The target was a blue (type 1) copper domain-containing protein from an Actinomycetes bacterium. Its binding site was made of loops, offering a proline, an arginine, a few greasy side chains and stretches of glycine-rich backbone.

The target sequence: MKKQILTTSIAALFLASCGGSGTSAPTVTLPANATVITAVSGLRLDAKAYGPVPAGDVLLGYTNADSMRHTLIISKDDVKVPNFKLVVAQKGSTDSATVNLEKGVYTVLCDIPGHGNMNATLTVE

The starting design, a 93-residue minibinder: QLSFRELFERFAEEALDEFLAEMRGRESYSRETYRDMLLTYRSLVEQALEEGGRPISLEEIFERAGFGPEHEEDFRRLIRYFRRRVRRYRRQQ

Folding the sequences together gives this model.
Amino acid sequence: MKKQILTTSIAALFLASCGGSGTSAPTVTLPANATVITAVSGLRLDAKAYGPVPAGDVLLGYTNADSMRHTLIISKDDVKVPNFKLVVAQKGSTDSATVNLEKGVYTVLCDIPGHGNMNATLTVE
Amino acid sequence: QLSFRELFERFAEEALDEFLAEMRGRESYSRETYRDMLLTYRSLVEQALEEGGRPISLEEIFERAGFGPEHEEDFRRLIRYFRRRVRRYRRQQ
């Protein structure tokens, strides 16, 4: 008990006393019910079409198999769906969120300048 | 001699600093956006090197990346600042 010492600056020494729990290389499992979209090398998404998914609250997952930062936004008829953007900063990164979508065919795309060919359809029905 | 990756890591942020300083607030995009343009350039150059070391032109980069014409001038100018940093380094060797 007294060996648990009120060690000063434990945060600074924490690097040595707590083994890494794997936090340095996270393999994050996306929710099982997510529609998963993957950014891949060559500045593309892993498919050209996703869905169909039921209208209403749509859970999208985004994962990065590429070394670059990528984003994901949604548009329909060249109008951005507000309040939705996923970001995957590096290889192995994931992100997910729910967005409410009415029935229709949407475009999912990376909005980074020069990534204009990173797009696909999302069918909501 | 430094590899392309090493040259990029060393000089990309300096090139970005010089580009933005020259723009004097006339820039169309954020610093993050211009950094993304530089990273797009790096990624496609590195991919071409991995594919057997073949050269890749800026025209091919535009095609593969899907740059719109509205980004072309800024992108070309930004790459020129990066290449100038590399040339200066090489003259000092």
């Amino acid at each position: 008990m007294k060996k648990q010492i009120l060690t000063t600056s434990i945060a600074a020494l924490f690097l040595a006393s707590c083994g890494g729990s794997g936090t340095s290389a996270p393999t994050v499992t996306l929710p099982a019910n997510a529609t998963v979209i993957t950014a891949v090398s060559g500045l593309r998404l892993d498919a050209k079409a996703y869905g169909p998914v039921p209208a209403g609250d749509v859970l999208l997952g985004y994962t990065n198999a590429d070394s670059m930062r990528h984003t994901l936004i949604i548009s329909k008829d060249d109008v951005k769906v507000p309040n939705f953007k996923l970001v995957v900063a590096q290889k192995g990164s994931t992100d997910s969120a729910t967005v409410n979508l009415e029935k229709g065919v949407y475009t999912v795309l990376c909005d980074i300048p020069g990534h204009g060919n990173m797009n696909a359809t999302l069918t909501v029905e | 001699q430094l590899s392309f990756r090493e040259l990029f890591e060393r000089f990309a942020e300096e090139a970005l600093d010089e580009f933005l300083a020259e723009m004097r607030g006339r820039e169309s995009y954020s610093r993050e956006t211009y950094r993304d343009m530089l990273l797009t350039y790096r990624s496609l150059v590195e991919q071409a090197l991995e594919e057997g070391g073949r050269p890749i032109s800026l025209e091919e980069i535009f095609e593969r990346a899907g740059f719109g014409p509205e980004h072309e001038e800024d992108f070309r100018r930004l790459i020129r600042y990066f290449r100038r940093r590399v040339r200066r380094y090489r003259r000092q060797q």

All structures and binding outcomes here were computed rather than measured, and they may be mistaken.

The binder's second helix supplied much of the starting interface. Its E32 and D36 formed salt bridges with target R69, and D36 also lay against target I112. Binder T33, M37, F67 and H71 gathered around target P113. Binder T40 hydrogen-bonded to target H115, S43 rested on target M68, and L44 met target L43. Farther along, binder A65 made backbone hydrogen bonds with target H115 and G116, and E63 had a backbone-mediated hydrogen bond with target N117. Each step edited the parent sequence, meaning the best design up to that point, and was compared with it.

The first step changed S to F at position 43, and predicted binding was reduced. The small serine in helix 2 had rested against target M68. An aromatic ring can suit a methionine neighbor, but this variant could not be placed reliably on the target, so the cause remained unclear.

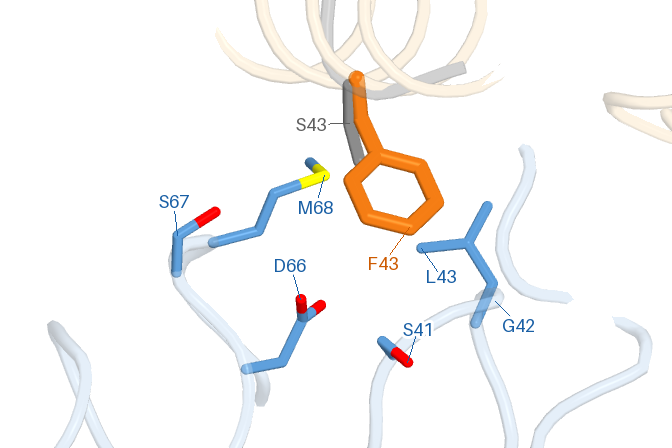
S to F at position 43 near target G42, L43 and M68, overlaid on the parent's pose, with the old side chain gray, the new one orange and target residues blue. These views use one predicted model apiece and draw its polar contacts as dashes; the text goes by what most predictions agree on, which may be fewer bonds.

The second step paired S to Y at position 43 with A to L at position 65. It came out behind in the prediction. The loop alanine had lain against target G114 while its backbone bonded to the same target loop, so leucine may have been too bulky there. With two edits and an uncertain binding geometry, neither could be singled out.

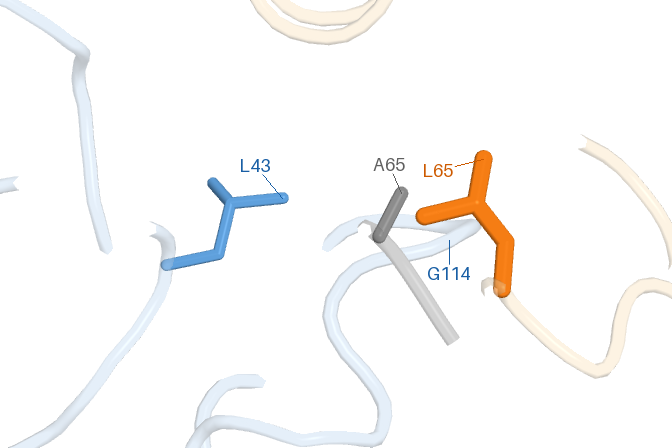
A to L at position 65, with target L43 and G114.

Next came E to Y at position 32, which was computed to be unfavorable. No dependable arrangement of the complex emerged. Tyrosine lacks the negative charge that had paired this helix 2 residue with target R69, a likely reason for the decline.

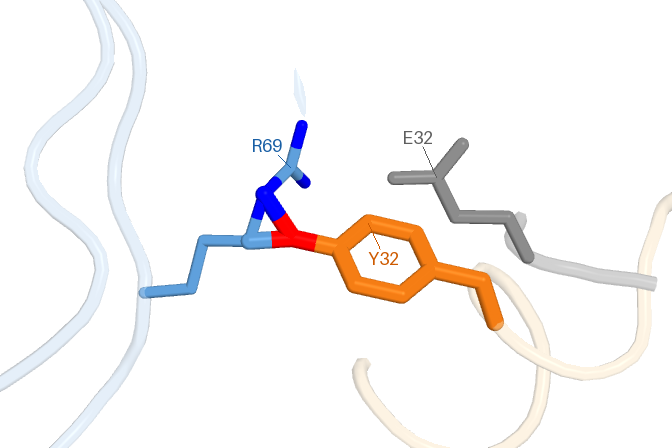
E to Y at position 32, with target R69.

With D to E at position 36, predicted binding was essentially unchanged. Glutamate retains the charge that aspartate had offered target R69, on a side chain one carbon longer. Its contacts could not be established with confidence, and the parent sequence was kept.

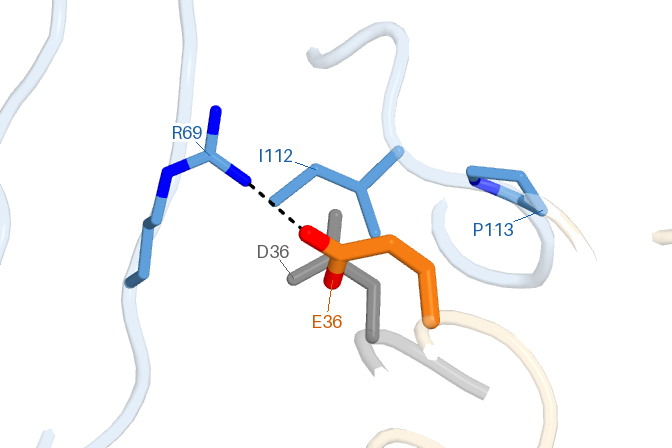
D to E at position 36, with target R69, I112 and P113.

The fifth step combined E to K at position 32 with Q to E at position 47, and it ranked lower. Lysine put a positive charge where glutamate had paired with target R69, while Q47 had only grazed target G42. Charge reversal seemed the likelier cause, although the edits were not separated and the modelled placement was unreliable.

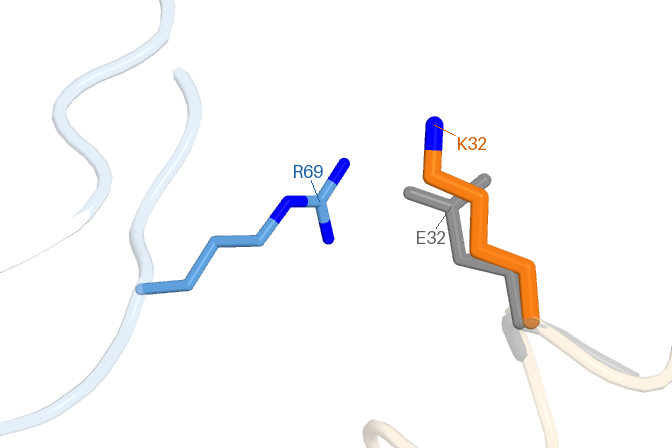
E to K at position 32 near target R69, overlaid on the parent's pose.

Changing E to T at position 27 and R to L at position 64 left the prediction about level. Loop position 27 had no lasting target contact in either form. In helix 3, R64 had brushed target R44 and N117, and L64 made a hydrogen bond to N117 through its backbone, which requires no particular side chain. Neither edit was carried forward.

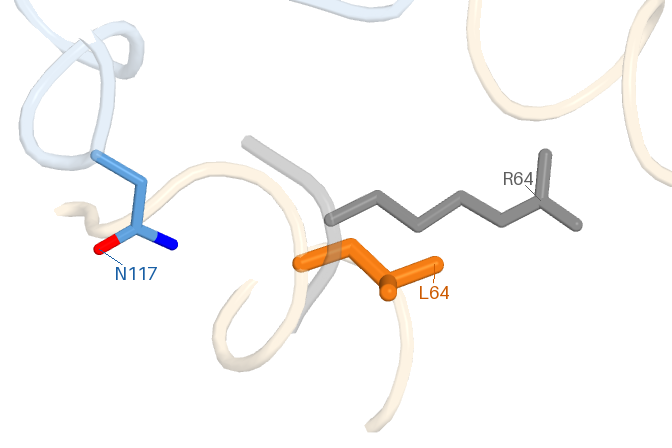
R to L at position 64, with target N117.

The seventh step, D to M at position 36 with E to N at position 63, gave a poorer predicted binder whose position on the target was uncertain. Methionine could in principle lie against target I112, but it could not replace the salt bridge to target R69. The helix 3 edit, at a residue that had bonded to target N117, may also have contributed.

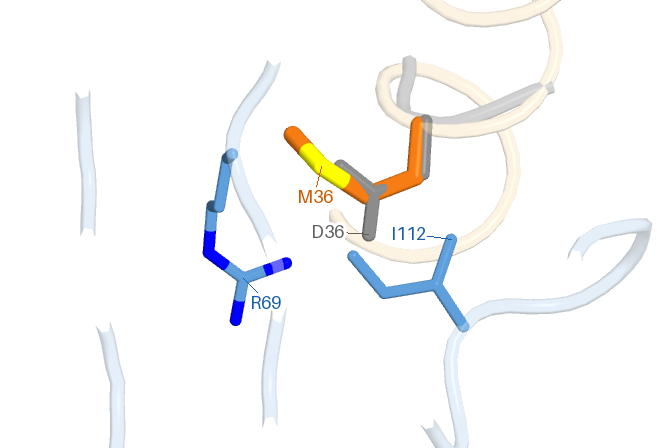
D to M at position 36 near target R69 and I112, overlaid on the parent's pose.

D to L at position 36, made alone, also reduced predicted binding. Leucine has roughly the shape of aspartate but no charge. Although the new contacts were unresolved, the result suggested that pairing with target R69 mattered more than offering target I112 a greasy neighbor.

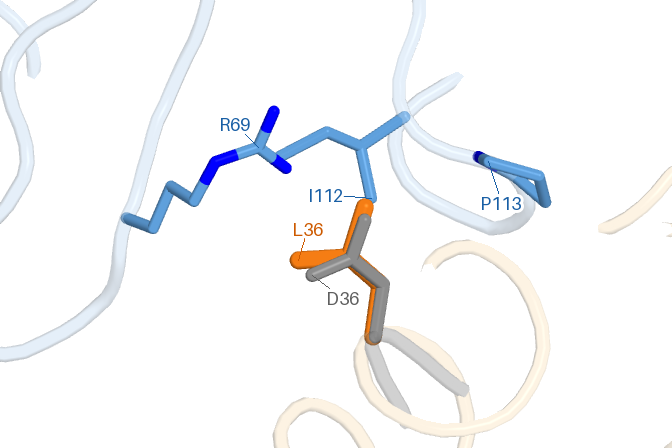
D to L at position 36 near target R69, I112 and P113, overlaid on the parent's pose.

The ninth step changed F to G at position 67 and L to V at position 78, and predicted binding improved. The loop phenylalanine had lain against target P113 and G114, whereas glycine only skimmed target G116. Binder M37 also lost its contact with target P113, and position 78, in helix 4, had no persistent target contact before or after. The contacts therefore did not explain the gain. Glycine may have let the loop settle more comfortably, but neither edit was tested alone. Both entered the parent sequence.

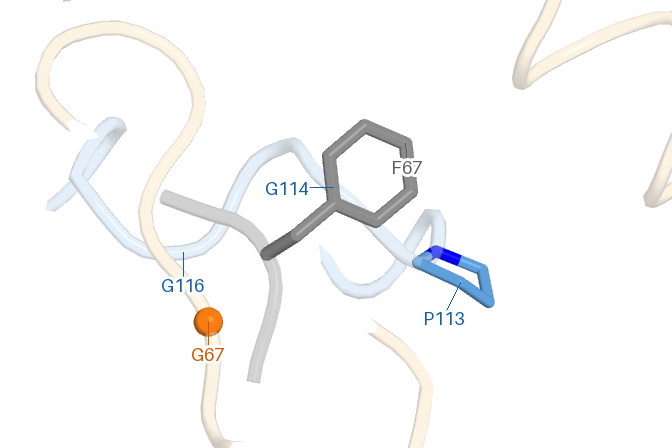
F to G at position 67, with target P113, G114 and G116.

L to D at position 39 followed, and it came out ahead in the prediction. In helix 2, leucine had hardly reached target M68, while aspartate sat against it. Elsewhere, binder Y29 and M37 gained contacts with target P113 and E32 drew against target R69, although binder R64 lost a backbone hydrogen bond to target N117. Aspartate is not an obvious partner for methionine, so the benefit may have come from a better seating of the whole helix. The edit was carried forward.

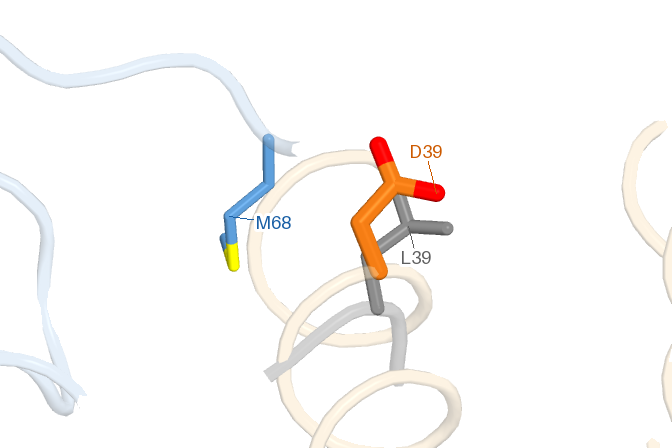
L to D at position 39, with target M68.

The eleventh step changed Y to I at position 29 and M to W at position 37. It ranked far lower and yielded no trustworthy model of the complex. Both original residues, one in a loop and one in helix 2, had lain against target P113. Isoleucine removed a flat ring of the kind that stacks well on proline, and tryptophan added considerable bulk, so either could have spoiled the fit.

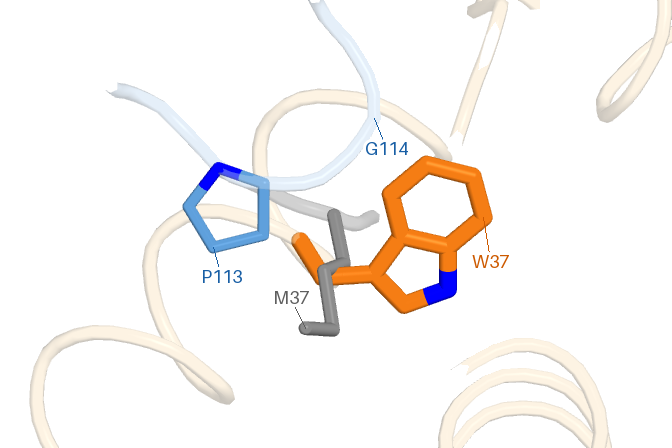
M to W at position 37, with target P113 and G114.

R to T at position 42 together with Q to L at position 47 was computed to be unfavorable. Both lay in helix 2, at the fringe of the interface. Arginine had brushed target S67 and M68, threonine made no regular contact, and position 47 grazed target G42 in both forms. Binder Y29 also slipped off target P113, hinting that edits at the edge could disturb packing elsewhere.

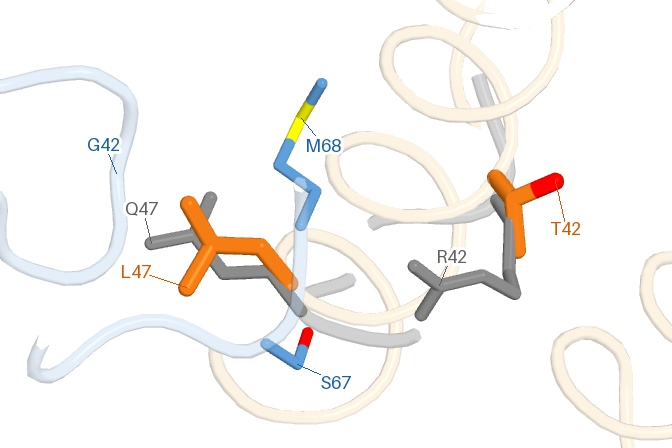
R to T at position 42 and Q to L at position 47, with target G42, S67 and M68.

The thirteenth step joined D to F at position 36 with G to Q at position 66, and predicted binding was greatly reduced. Phenylalanine removed the charge facing target R69, while glutamine replaced a loop glycine that had lightly touched target G114, G116 and N117. The variant's placement was uncertain. The earlier uncharged replacements at position 36 made phenylalanine the likelier cause.

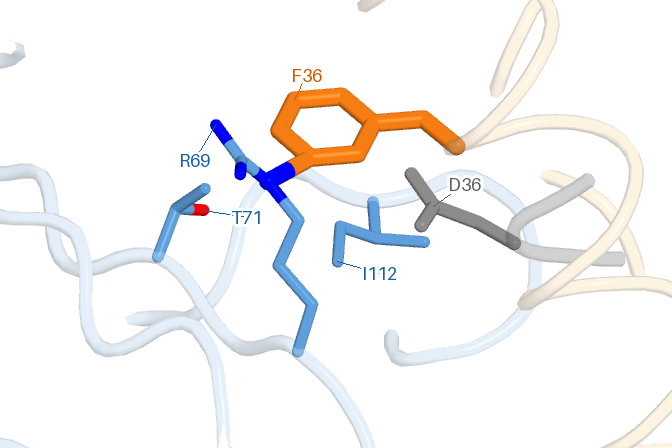
D to F at position 36, with target R69, T71 and I112.

E to R at position 32 produced a poorer predicted binder. Arginine still lay against target R69, as glutamate had, but the salt bridge gave way to two positive charges close together. Along with the tyrosine and lysine variants, this suggested that the position needed a negative charge and that touching the target was not enough.

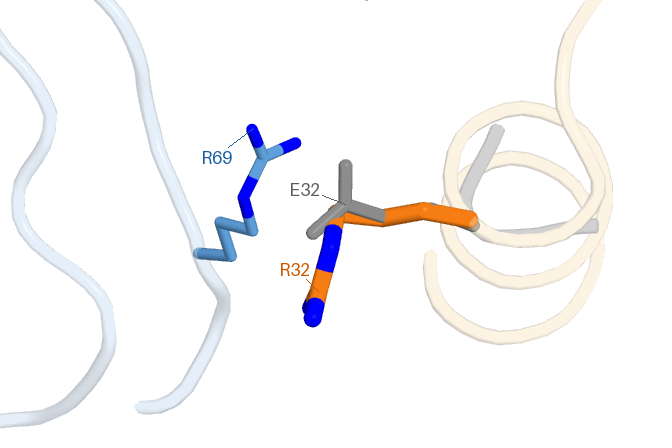
E to R at position 32, with target R69.

The fifteenth step, D to E at position 36 with E to N at position 63, came out far behind in the prediction. Binder E36 kept the contacts with target R69 and I112, and N63 made a backbone-mediated hydrogen bond with target N117, which E63 had by then only brushed. However, binder E32 lost both its salt bridge and its packing with target R69. The longer acid may have displaced its neighbor, but it had been neutral alone in the starting design, so N63 or the altered parent sequence could also have mattered.

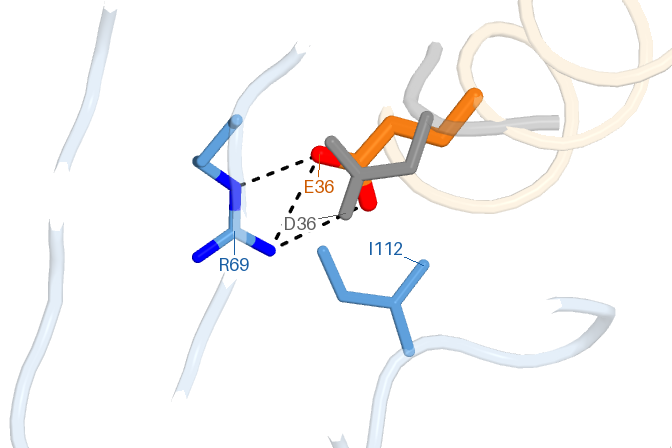
D to E at position 36, with target R69 and I112.

With Y to F at position 29 and E to Q at position 72, the design ranked far lower, and its binding geometry was left in doubt. Phenylalanine retained the ring that had lain on target P113 and lacked only the hydroxyl. E72, in helix 4, had no sustained target contact. The known contacts did not account for so large a drop.

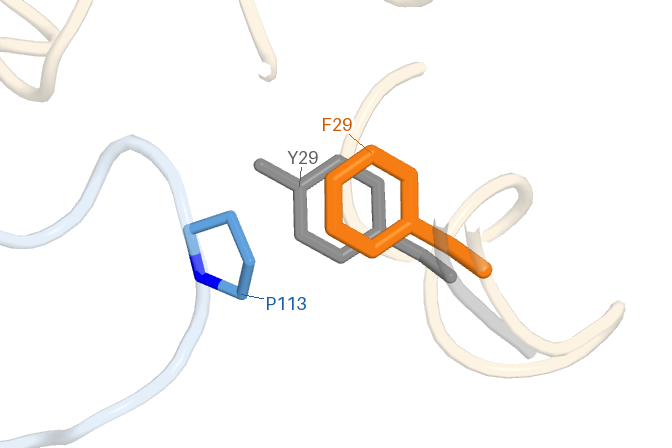
Y to F at position 29, with target P113.

The seventeenth step combined S to F at position 43 with G to Q at position 66, and predicted binding was greatly improved. Serine had by then only grazed target M68, whereas phenylalanine spread across target G42, L43 and M68, a nonpolar patch suited to its ring. Glutamine turned the glycine's faint contacts into backbone-to-backbone hydrogen bonds with target G114 and G116, and it also lay against target G116 and N117.

Both edits joined the parent sequence. F43 had been unfavorable alone in the starting design, and Q66 had been part of a much poorer predicted binder alongside F36. Their success here may have depended on each other or on the edits already adopted, so neither could take the credit alone.

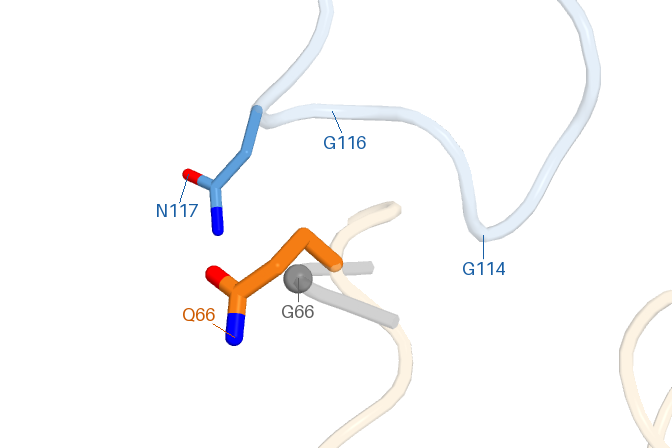
G to Q at position 66, with target G114, G116 and N117.

E to R at position 18 and R to A at position 91 made no appreciable difference to predicted binding. These positions, in helices 1 and 4, had no stable target contact before or after. Binder Y29 lost its contact with target P113 without an evident cost, and the edits were not kept.

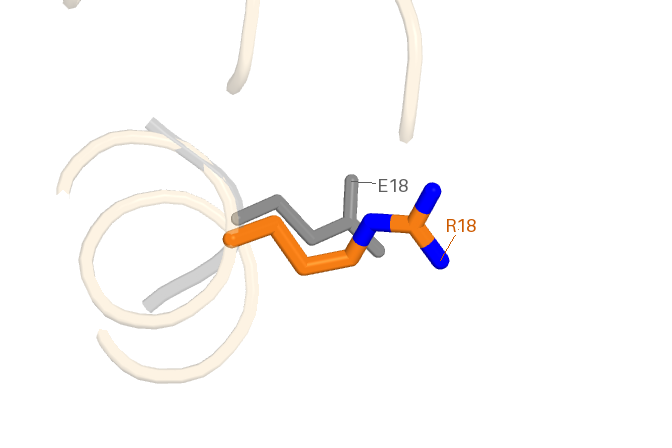
E to R at position 18, with the parent overlaid on the new pose and no target residue close enough to be drawn.

The best design overall came from the seventeenth step. It carried L to D at position 39, S to F at position 43, G to Q at position 66, F to G at position 67 and L to V at position 78. It ranked far higher than the starting design, and its interface was predicted with confidence.

The final sequence: QLSFRELFERFAEEALDEFLAEMRGRESYSRETYRDMLDTYRFLVEQALEEGGRPISLEEIFERAQGGPEHEEDFRRVIRYFRRRVRRYRRQQ

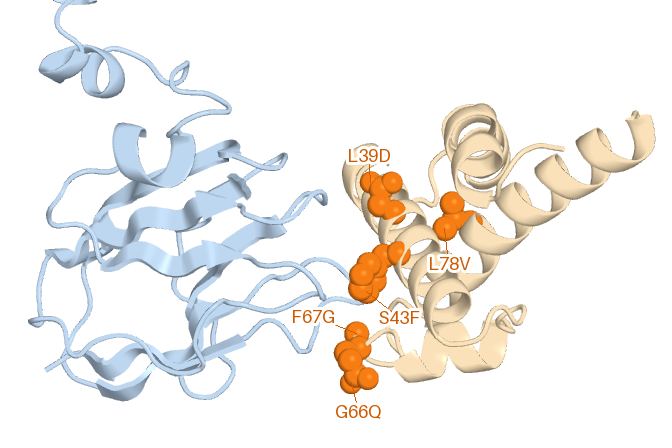
The whole final complex, with the target pale blue, the binder pale orange and the side chains that differ from the start as orange spheres.

The predictions favored, most clearly, two acidic binder residues facing target R69: glutamate at position 32 and aspartate at position 36. Every variant with an uncharged or positive residue at either position ranked lower, and glutamate at position 36 brought no gain. Around target P113, the favored design kept binder Y29, T33, M37 and H71, with T40 hydrogen-bonded to target H115. Variants that altered position 29 or 37 did much worse in the prediction, though always with two edits at once.

The predictions also favored binder D39 beside target M68 and a phenylalanine at position 43 covering target G42, L43 and M68, the latter only in company with the other adopted edits. Along target G114 to N117, they favored a close-fitting binder loop, with a small alanine at position 65, glutamine at position 66 bonding through its backbone, and glycine at position 67. The main things to avoid were lost or reversed charge opposite target R69 and, less certainly, added bulk at binder positions 37 and 65.